# Strand pairing and helix packing on a universal stress protein

The surface covered by the binder lay along the last strand of a universal stress protein from Betaproteobacteria and extended over a neighbouring hydrophobic helix face and the N-terminus. All effects on binding described here, like the structures behind them, were computed rather than measured.

Target sequence: MYERILVATDGSELSEQAVTSAIDLAILMKAELVAVKVVHHYPTGYFEGSLLLNQMEVTRLQEQADAEAQRVVDKVKEKALAKGVESTKAVVMKSELVSEAIIEAARNFRCDLIVMASHGRRGIKRLLMGSETLHVLTHSHTPVLVLR

Starting minibinder, 63 residues: MSEEKELIFTLKIYPPDDPDNYVLLHAKNPDKEQFLEMAEALMIIYGKNNKGPFRIEFEVRRQ

This is the structural model for those sequences.
Amino acid sequence: MYERILVATDGSELSEQAVTSAIDLAILMKAELVAVKVVHHYPTGYFEGSLLLNQMEVTRLQEQADAEAQRVVDKVKEKALAKGVESTKAVVMKSELVSEAIIEAARNFRCDLIVMASHGRRGIKRLLMGSETLHVLTHSHTPVLVLR
Amino acid sequence: MSEEKELIFTLKIYPPDDPDNYVLLHAKNPDKEQFLEMAEALMIIYGKNNKGPFRIEFEVRRQ
Repeated sequence: MYERILVATDGSELSEQAVTSAIDLAILMKAELVAVKVVHHYPTGYFEGSLLLNQMEVTRLQEQADAEAQRVVDKVKEKALAKGVESTKAVVMKSELVSEAIIEAARNFRCDLIVMASHGRRGIKRLLMGSETLHVLTHSHTPVLVLR
Repeated sequence: MSEEKELIFTLKIYPPDDPDNYVLLHAKNPDKEQFLEMAEALMIIYGKNNKGPFRIEFEVRRQ
């Protein structure tokens, strides 16, 4: 029996298929849903390349990324509620290591399934498994459902 | 003897017209009944949207 399903989303069209499937599964199995978006953490006083950002600029970038991520997971929560999922948590995590954050979230929230897309961005053909997804498949002790 | 510890369960569900666009369920040393319960759920959901035959591959591999 599955009790809690984690879905990882980046707000892309491909991750939306993962969201839809996770919601449908949660309804069918009467499971709770945890929607997770991982946001890049910008270290203070450093930016790669020839540009060094000051503290105010870094703080502003982080706040914008956090706010956008919150909107993404809130939309998943709204969609889940509209379709009849009993309980949905909307979670934003900050990390430089997206795949590790997803694995950790599944452990911390005691999820018995991770749902995610095969890749999170356009740019590479859909025949390739994304590096974050491949890392989760390789290292997760929680079952993983991947949508292509 | 080192090969006795980990079983990998893999379920792939292929749409009727795109063999590279499959749904993948992957689990290390799962509870067998729990894994099959999820497999059944996926077949129910996928079957409701089915406009032709779909192919299912189920594999258990020791690593």

The binder's second strand paired with target Val144 and Val146, while its first helix lay across target Tyr2, Leu25, Leu28 and Met29. A script chose the swaps, all of them in the binder. Each trial was built on and compared with the incumbent, the best design so far, and its swaps were carried forward only if it replaced that design.

## The paired strand and its surroundings

In trial 1, p.Leu24His + p.Leu25Gly + p.Gln34Ala + p.Glu37Asp left a much weaker predicted binder. The two leucines had covered target Leu137, Leu145 and Val146, and the helix residues had hydrogen-bonded to the target's N-terminus. The variant could not be placed reliably, so lost hydrophobic cover was only a plausible cause.

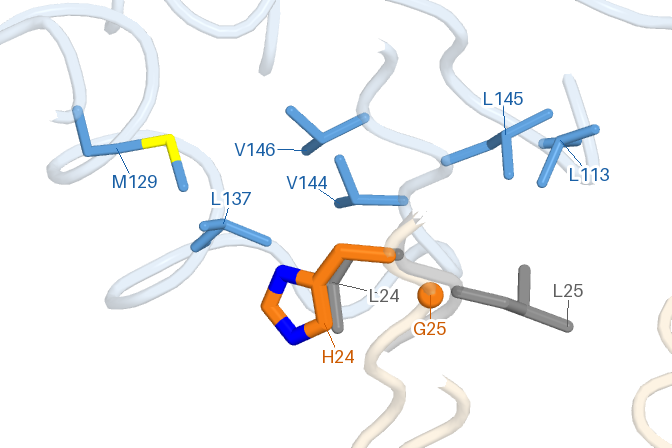
The p.Leu24His + p.Leu25Gly swaps overlaid on the earlier pose near target Leu137, Leu145 and Val146, with old side chains gray, new ones orange and target residues blue. These views use one predicted model apiece and draw its polar contacts as dashes; only those that persist from model to model count as bonds in the text.

The predicted effect of p.Tyr22Gln + p.Val23Arg + p.Leu25Lys + p.His26Trp in trial 2 was that binding became much weaker. Again the pose was uncertain. Binder Val23 and Leu25 had rested on target Leu145, a nonpolar site probably unsuited to charged replacements.

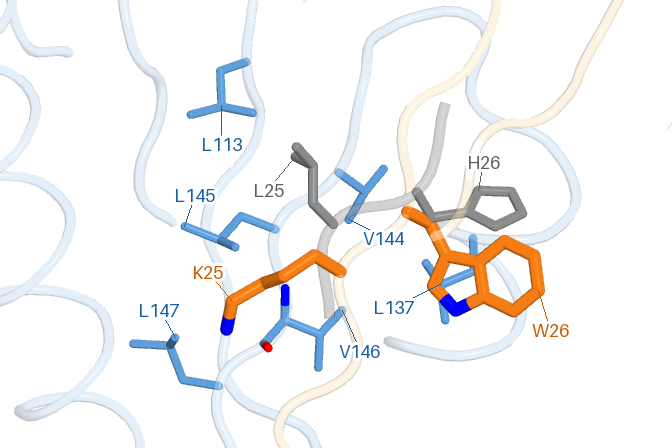
The p.His26Trp + p.Leu25Lys swaps overlaid on the earlier pose near target Leu137, Val144 and Leu145.

For p.Pro15Lys + p.Asn21Ser + p.Gln34Asp in trial 3, the computed call was better, and this variant became the incumbent. Binder Asp34 kept the glutamine's contacts with target Met1 and Tyr2, while the new lysine and serine only grazed the target. Binder Tyr22 gained a backbone hydrogen bond to target Arg148, although binder Leu24 lost its side-chain packing. The extended strand pairing may have helped, but no single swap could be credited.

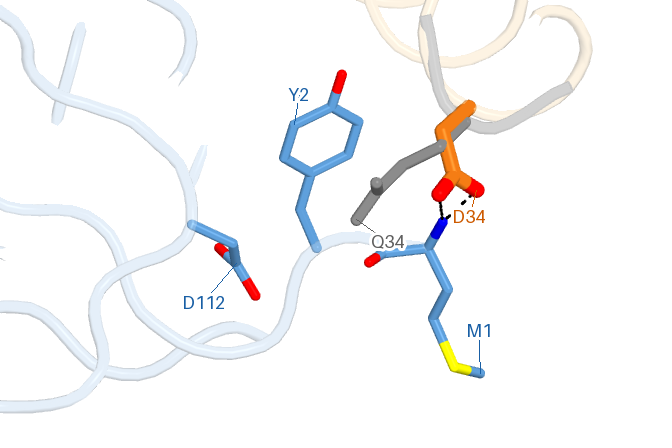
The p.Gln34Asp swap beside target Met1, Tyr2 and Asp112.

With p.Leu24Val + p.Leu25Val + p.Ile45Leu in trial 4, predicted affinity fell steeply. The valines lay against target Val146 and Leu145, and binder Leu45 met the same helix residues as the isoleucine had. These contacts did not explain the loss.

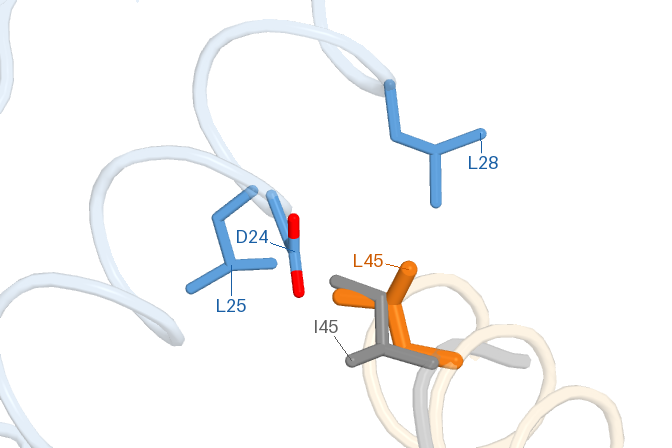
The p.Ile45Leu swap beside target Asp24, Leu25 and Leu28.

The modelled effect of p.Lys15Leu + p.Leu24Lys + p.Ile45Leu in trial 5 was strongly detrimental. Binder Lys24 kept the backbone bond to target Val146 but brought a charge to nonpolar surroundings, and binder Leu45 lost touch with target Leu28. Leucine at 45 had now accompanied two large losses, suggesting that it was a poor shape there.

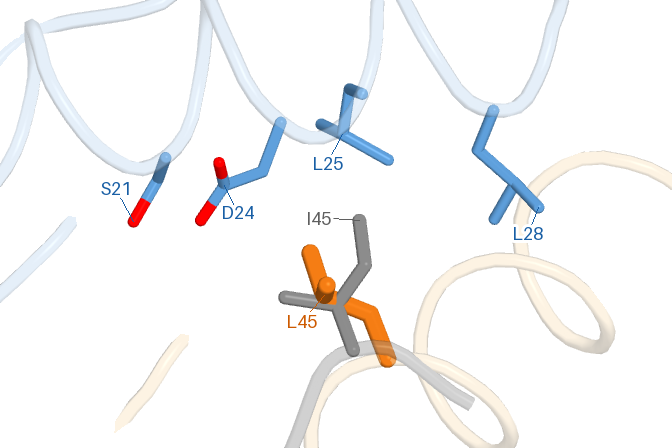
The p.Ile45Leu swap near target Ser21, Asp24, Leu25 and Leu28.

In trial 6, p.Asp18Met + p.Asp20Trp + p.Tyr22Asp left a binder predicted to be about equally good, so the incumbent stayed. The loop gave up its contacts with target Arg126, including a salt bridge. Binder Asp22 formed another with target Arg148 and kept the backbone bond, perhaps in compensation.

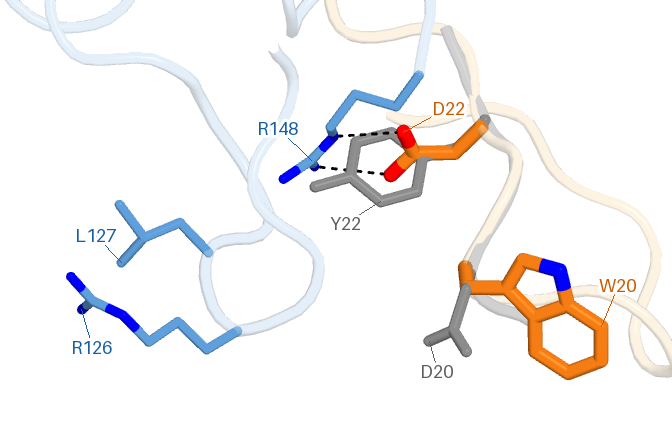
The p.Tyr22Asp + p.Asp20Trp swaps near target Arg126 and Arg148.

The expected effect of p.Asp20Asn + p.Tyr22Phe + p.Leu24Phe in trial 7 was that binding became neither stronger nor weaker. Binder Phe22 still lay against target Arg148, without the hydroxyl's hydrogen bond. Binder Phe24 reached target Met129, Leu137 and Val146, yet the added contact brought no net gain.

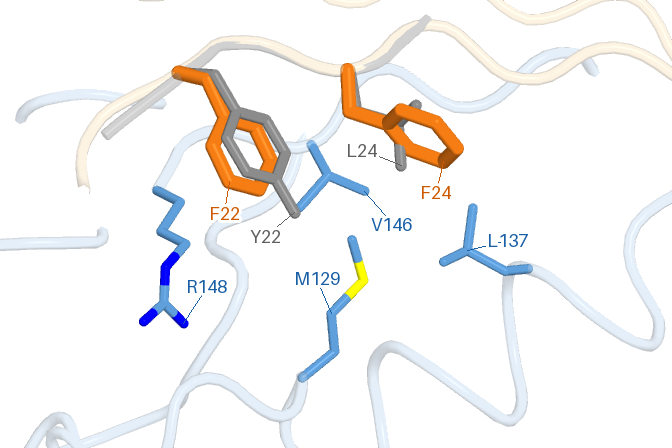
The p.Leu24Phe + p.Tyr22Phe swaps beside target Met129, Leu137, Val146 and Arg148.

## Between the helix and the strand

For p.Phe35Met + p.Glu37Leu + p.Met38Phe in trial 8, the computed call was much worse. Binder Met38 had nestled among target Tyr2, Leu25, Met29 and Leu113, and phenylalanine reached all but Leu25. A rigid ring may have fitted this pocket badly, although the neighbouring swaps could also have contributed.

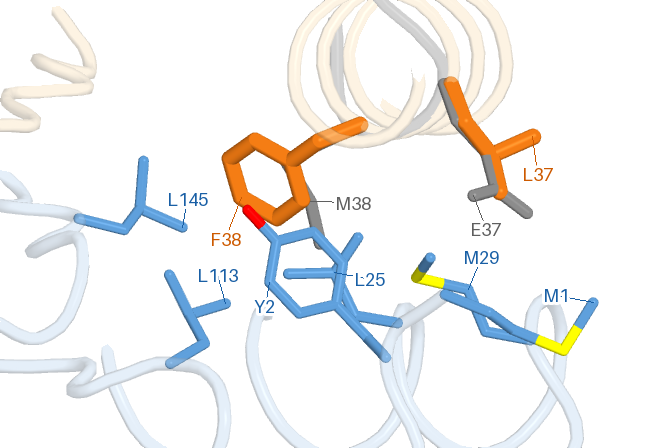
The p.Met38Phe + p.Glu37Leu swaps near target Tyr2, Leu25, Met29 and Leu113.

With p.Ser21Asp + p.Val23Trp + p.Ala27Phe + p.Met38Phe in trial 9, predicted affinity dropped sharply. Binder Trp23 lay on target Ser21 and Leu147, binder Phe27 took the alanine's place against target Pro143, and Phe38 sat as in trial 8. The added rings may have crowded the interface.

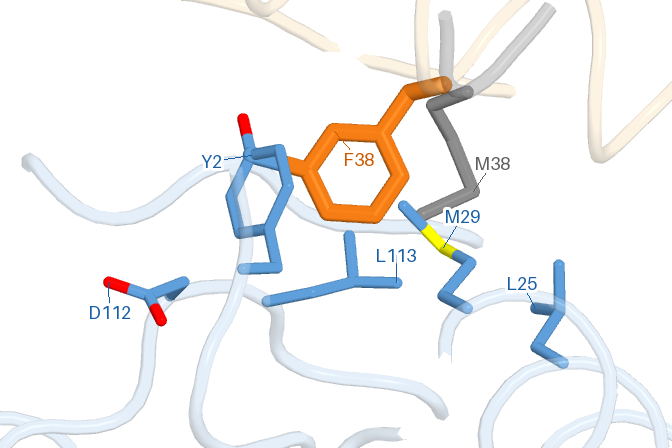
The p.Met38Phe swap among target Tyr2, Leu25, Met29 and Leu113.

The modelled effect of p.Leu24Met + p.Lys28Tyr + p.Phe35Trp in trial 10 was neutral. Binder Met24 added packing on target Leu137 and Val146, and binder Tyr28 preserved the lysine's hydrogen bond to the target Thr138 backbone. Like the phenylalanine before it, binder Trp35 only brushed target Tyr2. These positions appeared to tolerate some bulk.

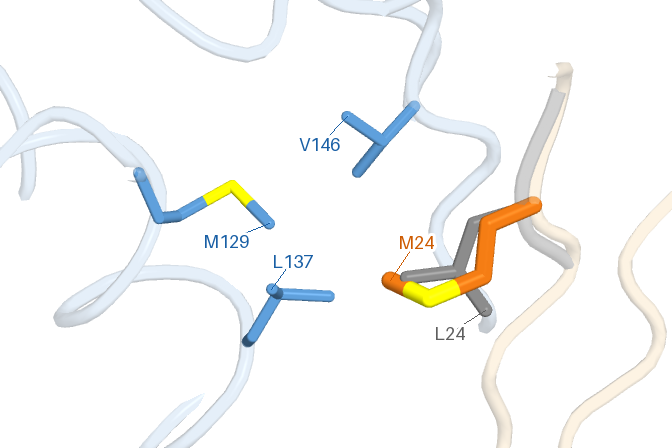
The p.Leu24Met swap beside target Met129, Leu137 and Val146.

In trial 11, p.Ser21Gly + p.Ala41Pro + p.Ile45Val + p.Lys48Ala left a far weaker predicted binder, with no dependable pose. Binder Ala41 had rested on target Met29 from within the helix. Proline cannot donate a helical hydrogen bond, which made it the likeliest cause.

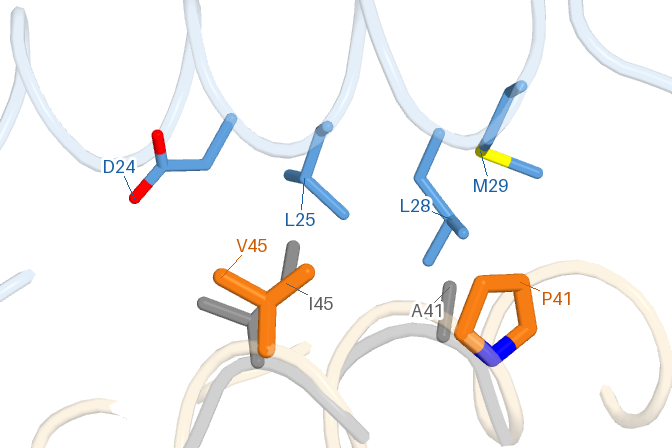
The p.Ile45Val + p.Ala41Pro swaps overlaid on the earlier pose near target Leu25, Leu28 and Met29.

The predicted effect of p.Ala27Gln + p.Lys28Glu + p.Glu37Asp in trial 12 was that binding became much weaker. Binder Gln27 and Glu28 found hydrogen bonds to target Tyr2 and His141, but the bond to target Thr138 disappeared, and the shorter Asp37 no longer reached target Met29. Polar groups must shed water to pair, so the new bonds may have repaid little.

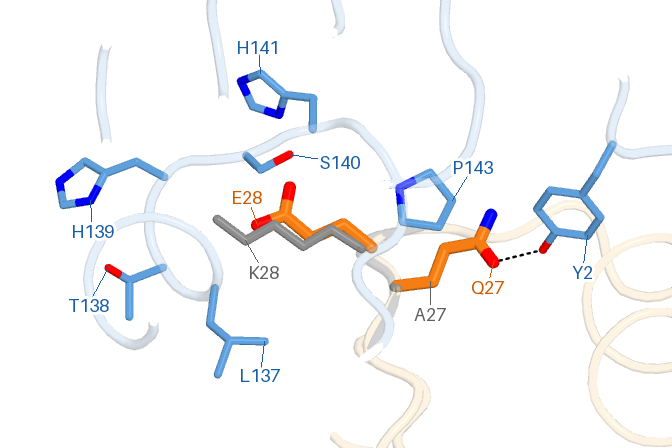
The p.Lys28Glu + p.Ala27Gln swaps near target Tyr2, Thr138, His141 and Pro143.

For p.Tyr22Gln + p.Leu24Tyr + p.Phe35Asp + p.Glu37Leu in trial 13, the computed call was much worse. Binder Tyr24 packed much as phenylalanine had, but Gln22 lost the hydrogen bonds to target Arg148 that both neutral swaps at that position had at least partly kept. The pairing may have frayed, and aspartate replacing binder Phe35 may have unsettled the binder's own core.

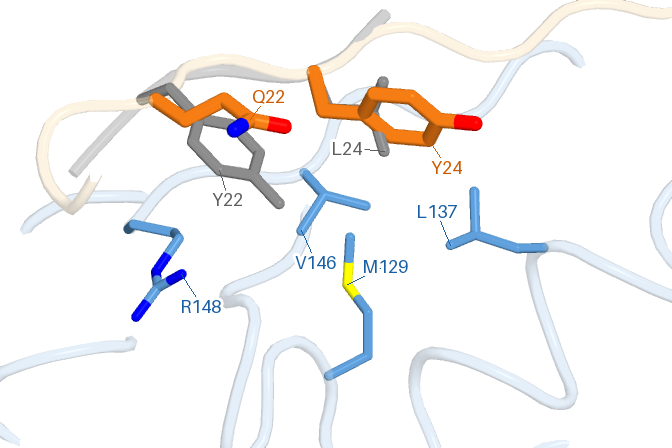
The p.Leu24Tyr + p.Tyr22Gln swaps near target Met129, Leu137, Val146 and Arg148.

## The helix face and its periphery

With p.Met38Leu + p.Ile45Val + p.Asn49Gln + p.Val60Ile in trial 14, predicted affinity rose, and the variant became the incumbent. Binder Leu38 retained target Tyr2, Met29 and Leu113. It missed target Leu25, as phenylalanine had, so that contact seemed dispensable. Binder Val45 stayed on target Asp24 and Leu25 but left Leu28, while the longer Gln49 hydrogen-bonded to target Asp24, which asparagine had only grazed. Binder Ile60 lay outside the interface. Compact packing and the new bond offered an explanation, though neither was tested alone.

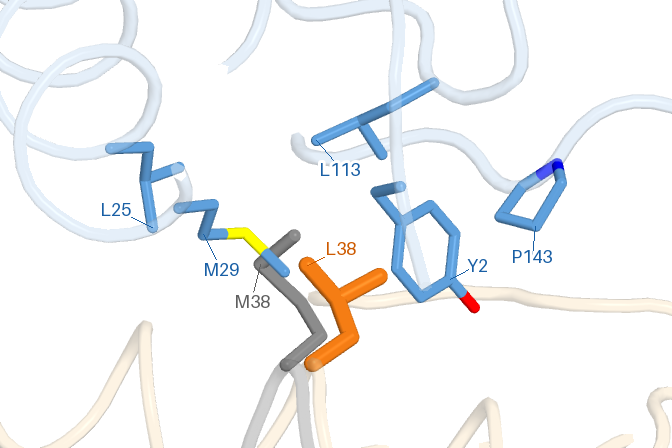
The p.Met38Leu swap among target Tyr2, Met29 and Leu113.

The modelled effect of p.Ser21Asp + p.Asp34Leu + p.Val45Ser + p.Gln49Ser in trial 15 was strongly detrimental. Binder Leu34 lost the hold on target Tyr2, and the two serines scarcely reached the target helix. They appeared too short to replace the valine's packing and the glutamine's bond to target Asp24.

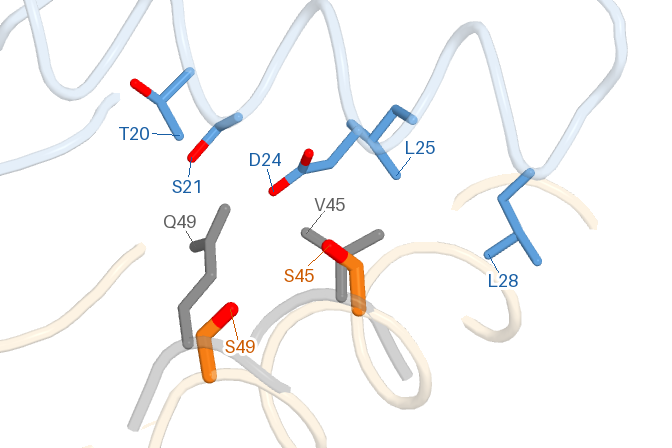
The p.Val45Ser + p.Gln49Ser swaps facing target Asp24, Leu25 and Leu28.

In trial 16, p.Ile44Arg + p.Lys51Pro + p.Phe58Leu left a weaker predicted binder. Binder Arg44 still lay on target Leu28, though it was probably a poorer partner than isoleucine. The other two positions made no lasting target contact and could have acted through the binder's fold.

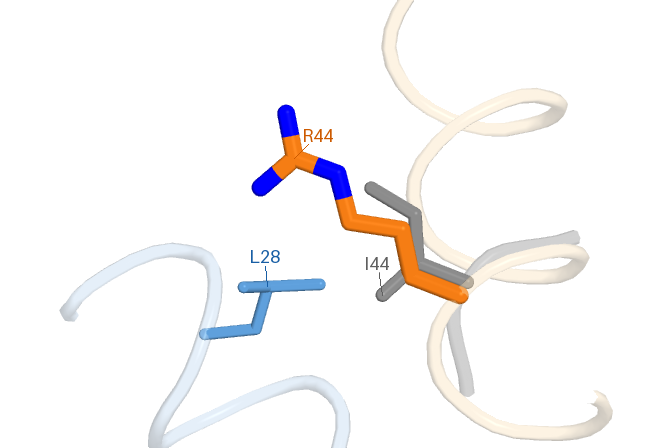
The p.Ile44Arg swap beside target Leu28.

The expected effect of p.Val23Met + p.Glu37Ile + p.Leu42Phe in trial 17 was that binding became weaker. Binder Met23 and Phe42 both pressed on target Leu145, while binder Leu25 lost contact with it, suggesting crowding. Binder Ile37 also gave up the glutamate's hydrogen bond to the target Met1 backbone.

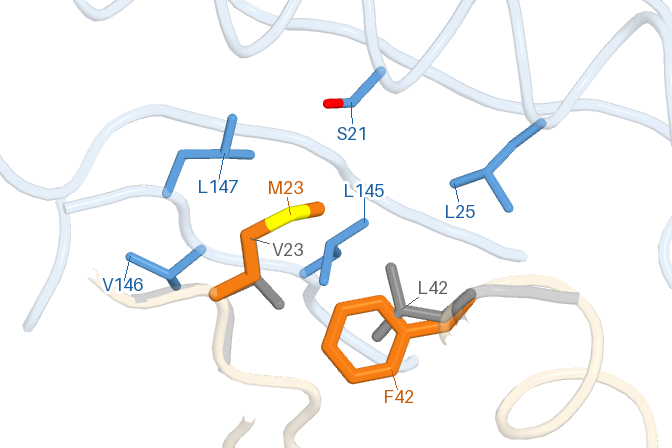
The p.Val23Met + p.Leu42Phe swaps near target Leu145 and Leu147.

For p.Asp20Thr + p.Leu24Val + p.Ala27Ser + p.Leu38Glu in trial 18, the computed call was much worse. No trustworthy pose emerged, but a carboxylate at binder position 38 would probably have been costly to bury against target Met29 and Leu113.

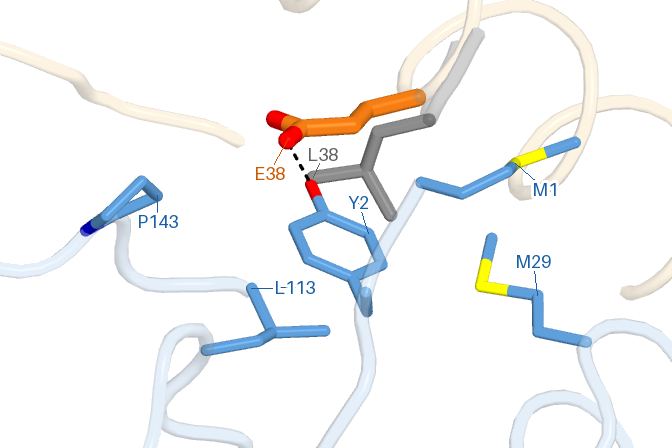
The p.Leu38Glu swap near target Tyr2, Met29 and Leu113.

With p.Glu4Met + p.Glu40Arg + p.Glu59Arg in trial 19, predicted affinity stayed about where it was. None of these positions held a target contact before or after, which probably explained why so large a change in charge mattered so little.

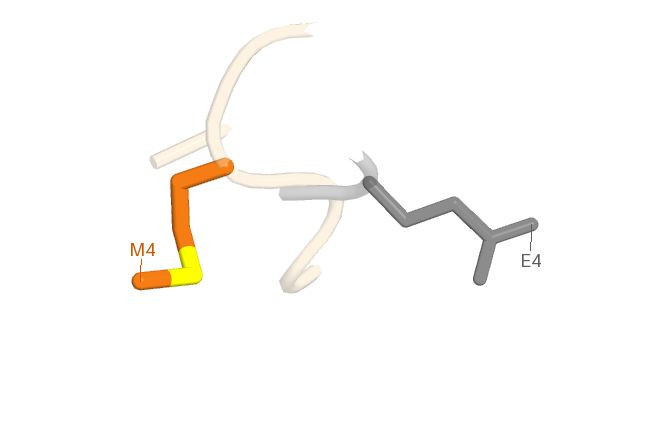
The p.Glu4Met swap, with the old binder overlaid on the new pose and no target residue near enough to draw.

## The interface as a whole

The best design was that of trial 14, which carried p.Pro15Lys + p.Asn21Ser + p.Gln34Asp + p.Met38Leu + p.Ile45Val + p.Asn49Gln + p.Val60Ile. It was predicted to bind better than the start, and its interface was modelled with confidence.

Final sequence: MSEEKELIFTLKIYKPDDPDSYVLLHAKNPDKEDFLELAEALMIVYGKQNKGPFRIEFEIRRQ

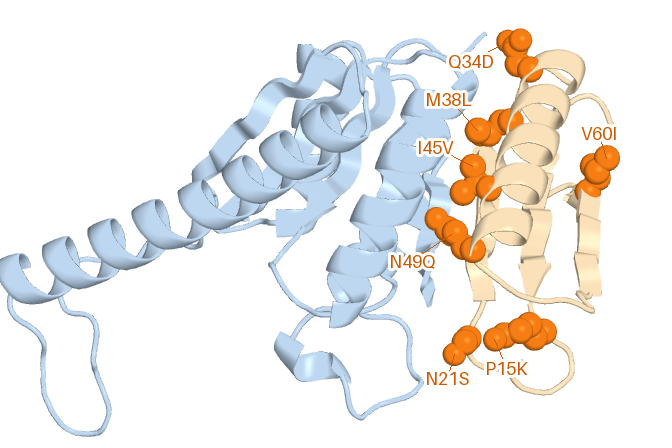
The final complex, with the target pale blue, the binder pale orange and side chains that differ from the start as orange spheres.

Because swaps always came in groups, the preferences at individual positions remained inferences. The predictions favored a strand whose backbone paired through binder positions 22, 24 and 26 with target Arg148, Val146 and Val144. Its side chains were best kept modest and nonpolar at 23, 25 and 27, with valine, leucine and alanine facing target Leu147, Leu145 and Pro143. Position 22 accepted tyrosine, phenylalanine or aspartate, position 24 leucine, methionine or phenylalanine, and position 28 lysine or tyrosine bonding to the target Thr138 backbone.

On the binder's helix, the predictions favored compact hydrophobic residues: Leu38 in the pocket by target Tyr2 and Leu113, Ala41 on target Met29, Leu42 on target Leu145, Ile44 on target Leu28 and Val45 on target Leu25. Polar residues suited the ends, with Asp34 and Glu37 at the target's N-terminus and Gln49 reaching target Asp24. The changes to avoid were charges on the hydrophobic face, aromatic rings at 23, 27, 38 or 42, leucine or serine at 45, proline within the helix, and swaps that loosened the strand pairing.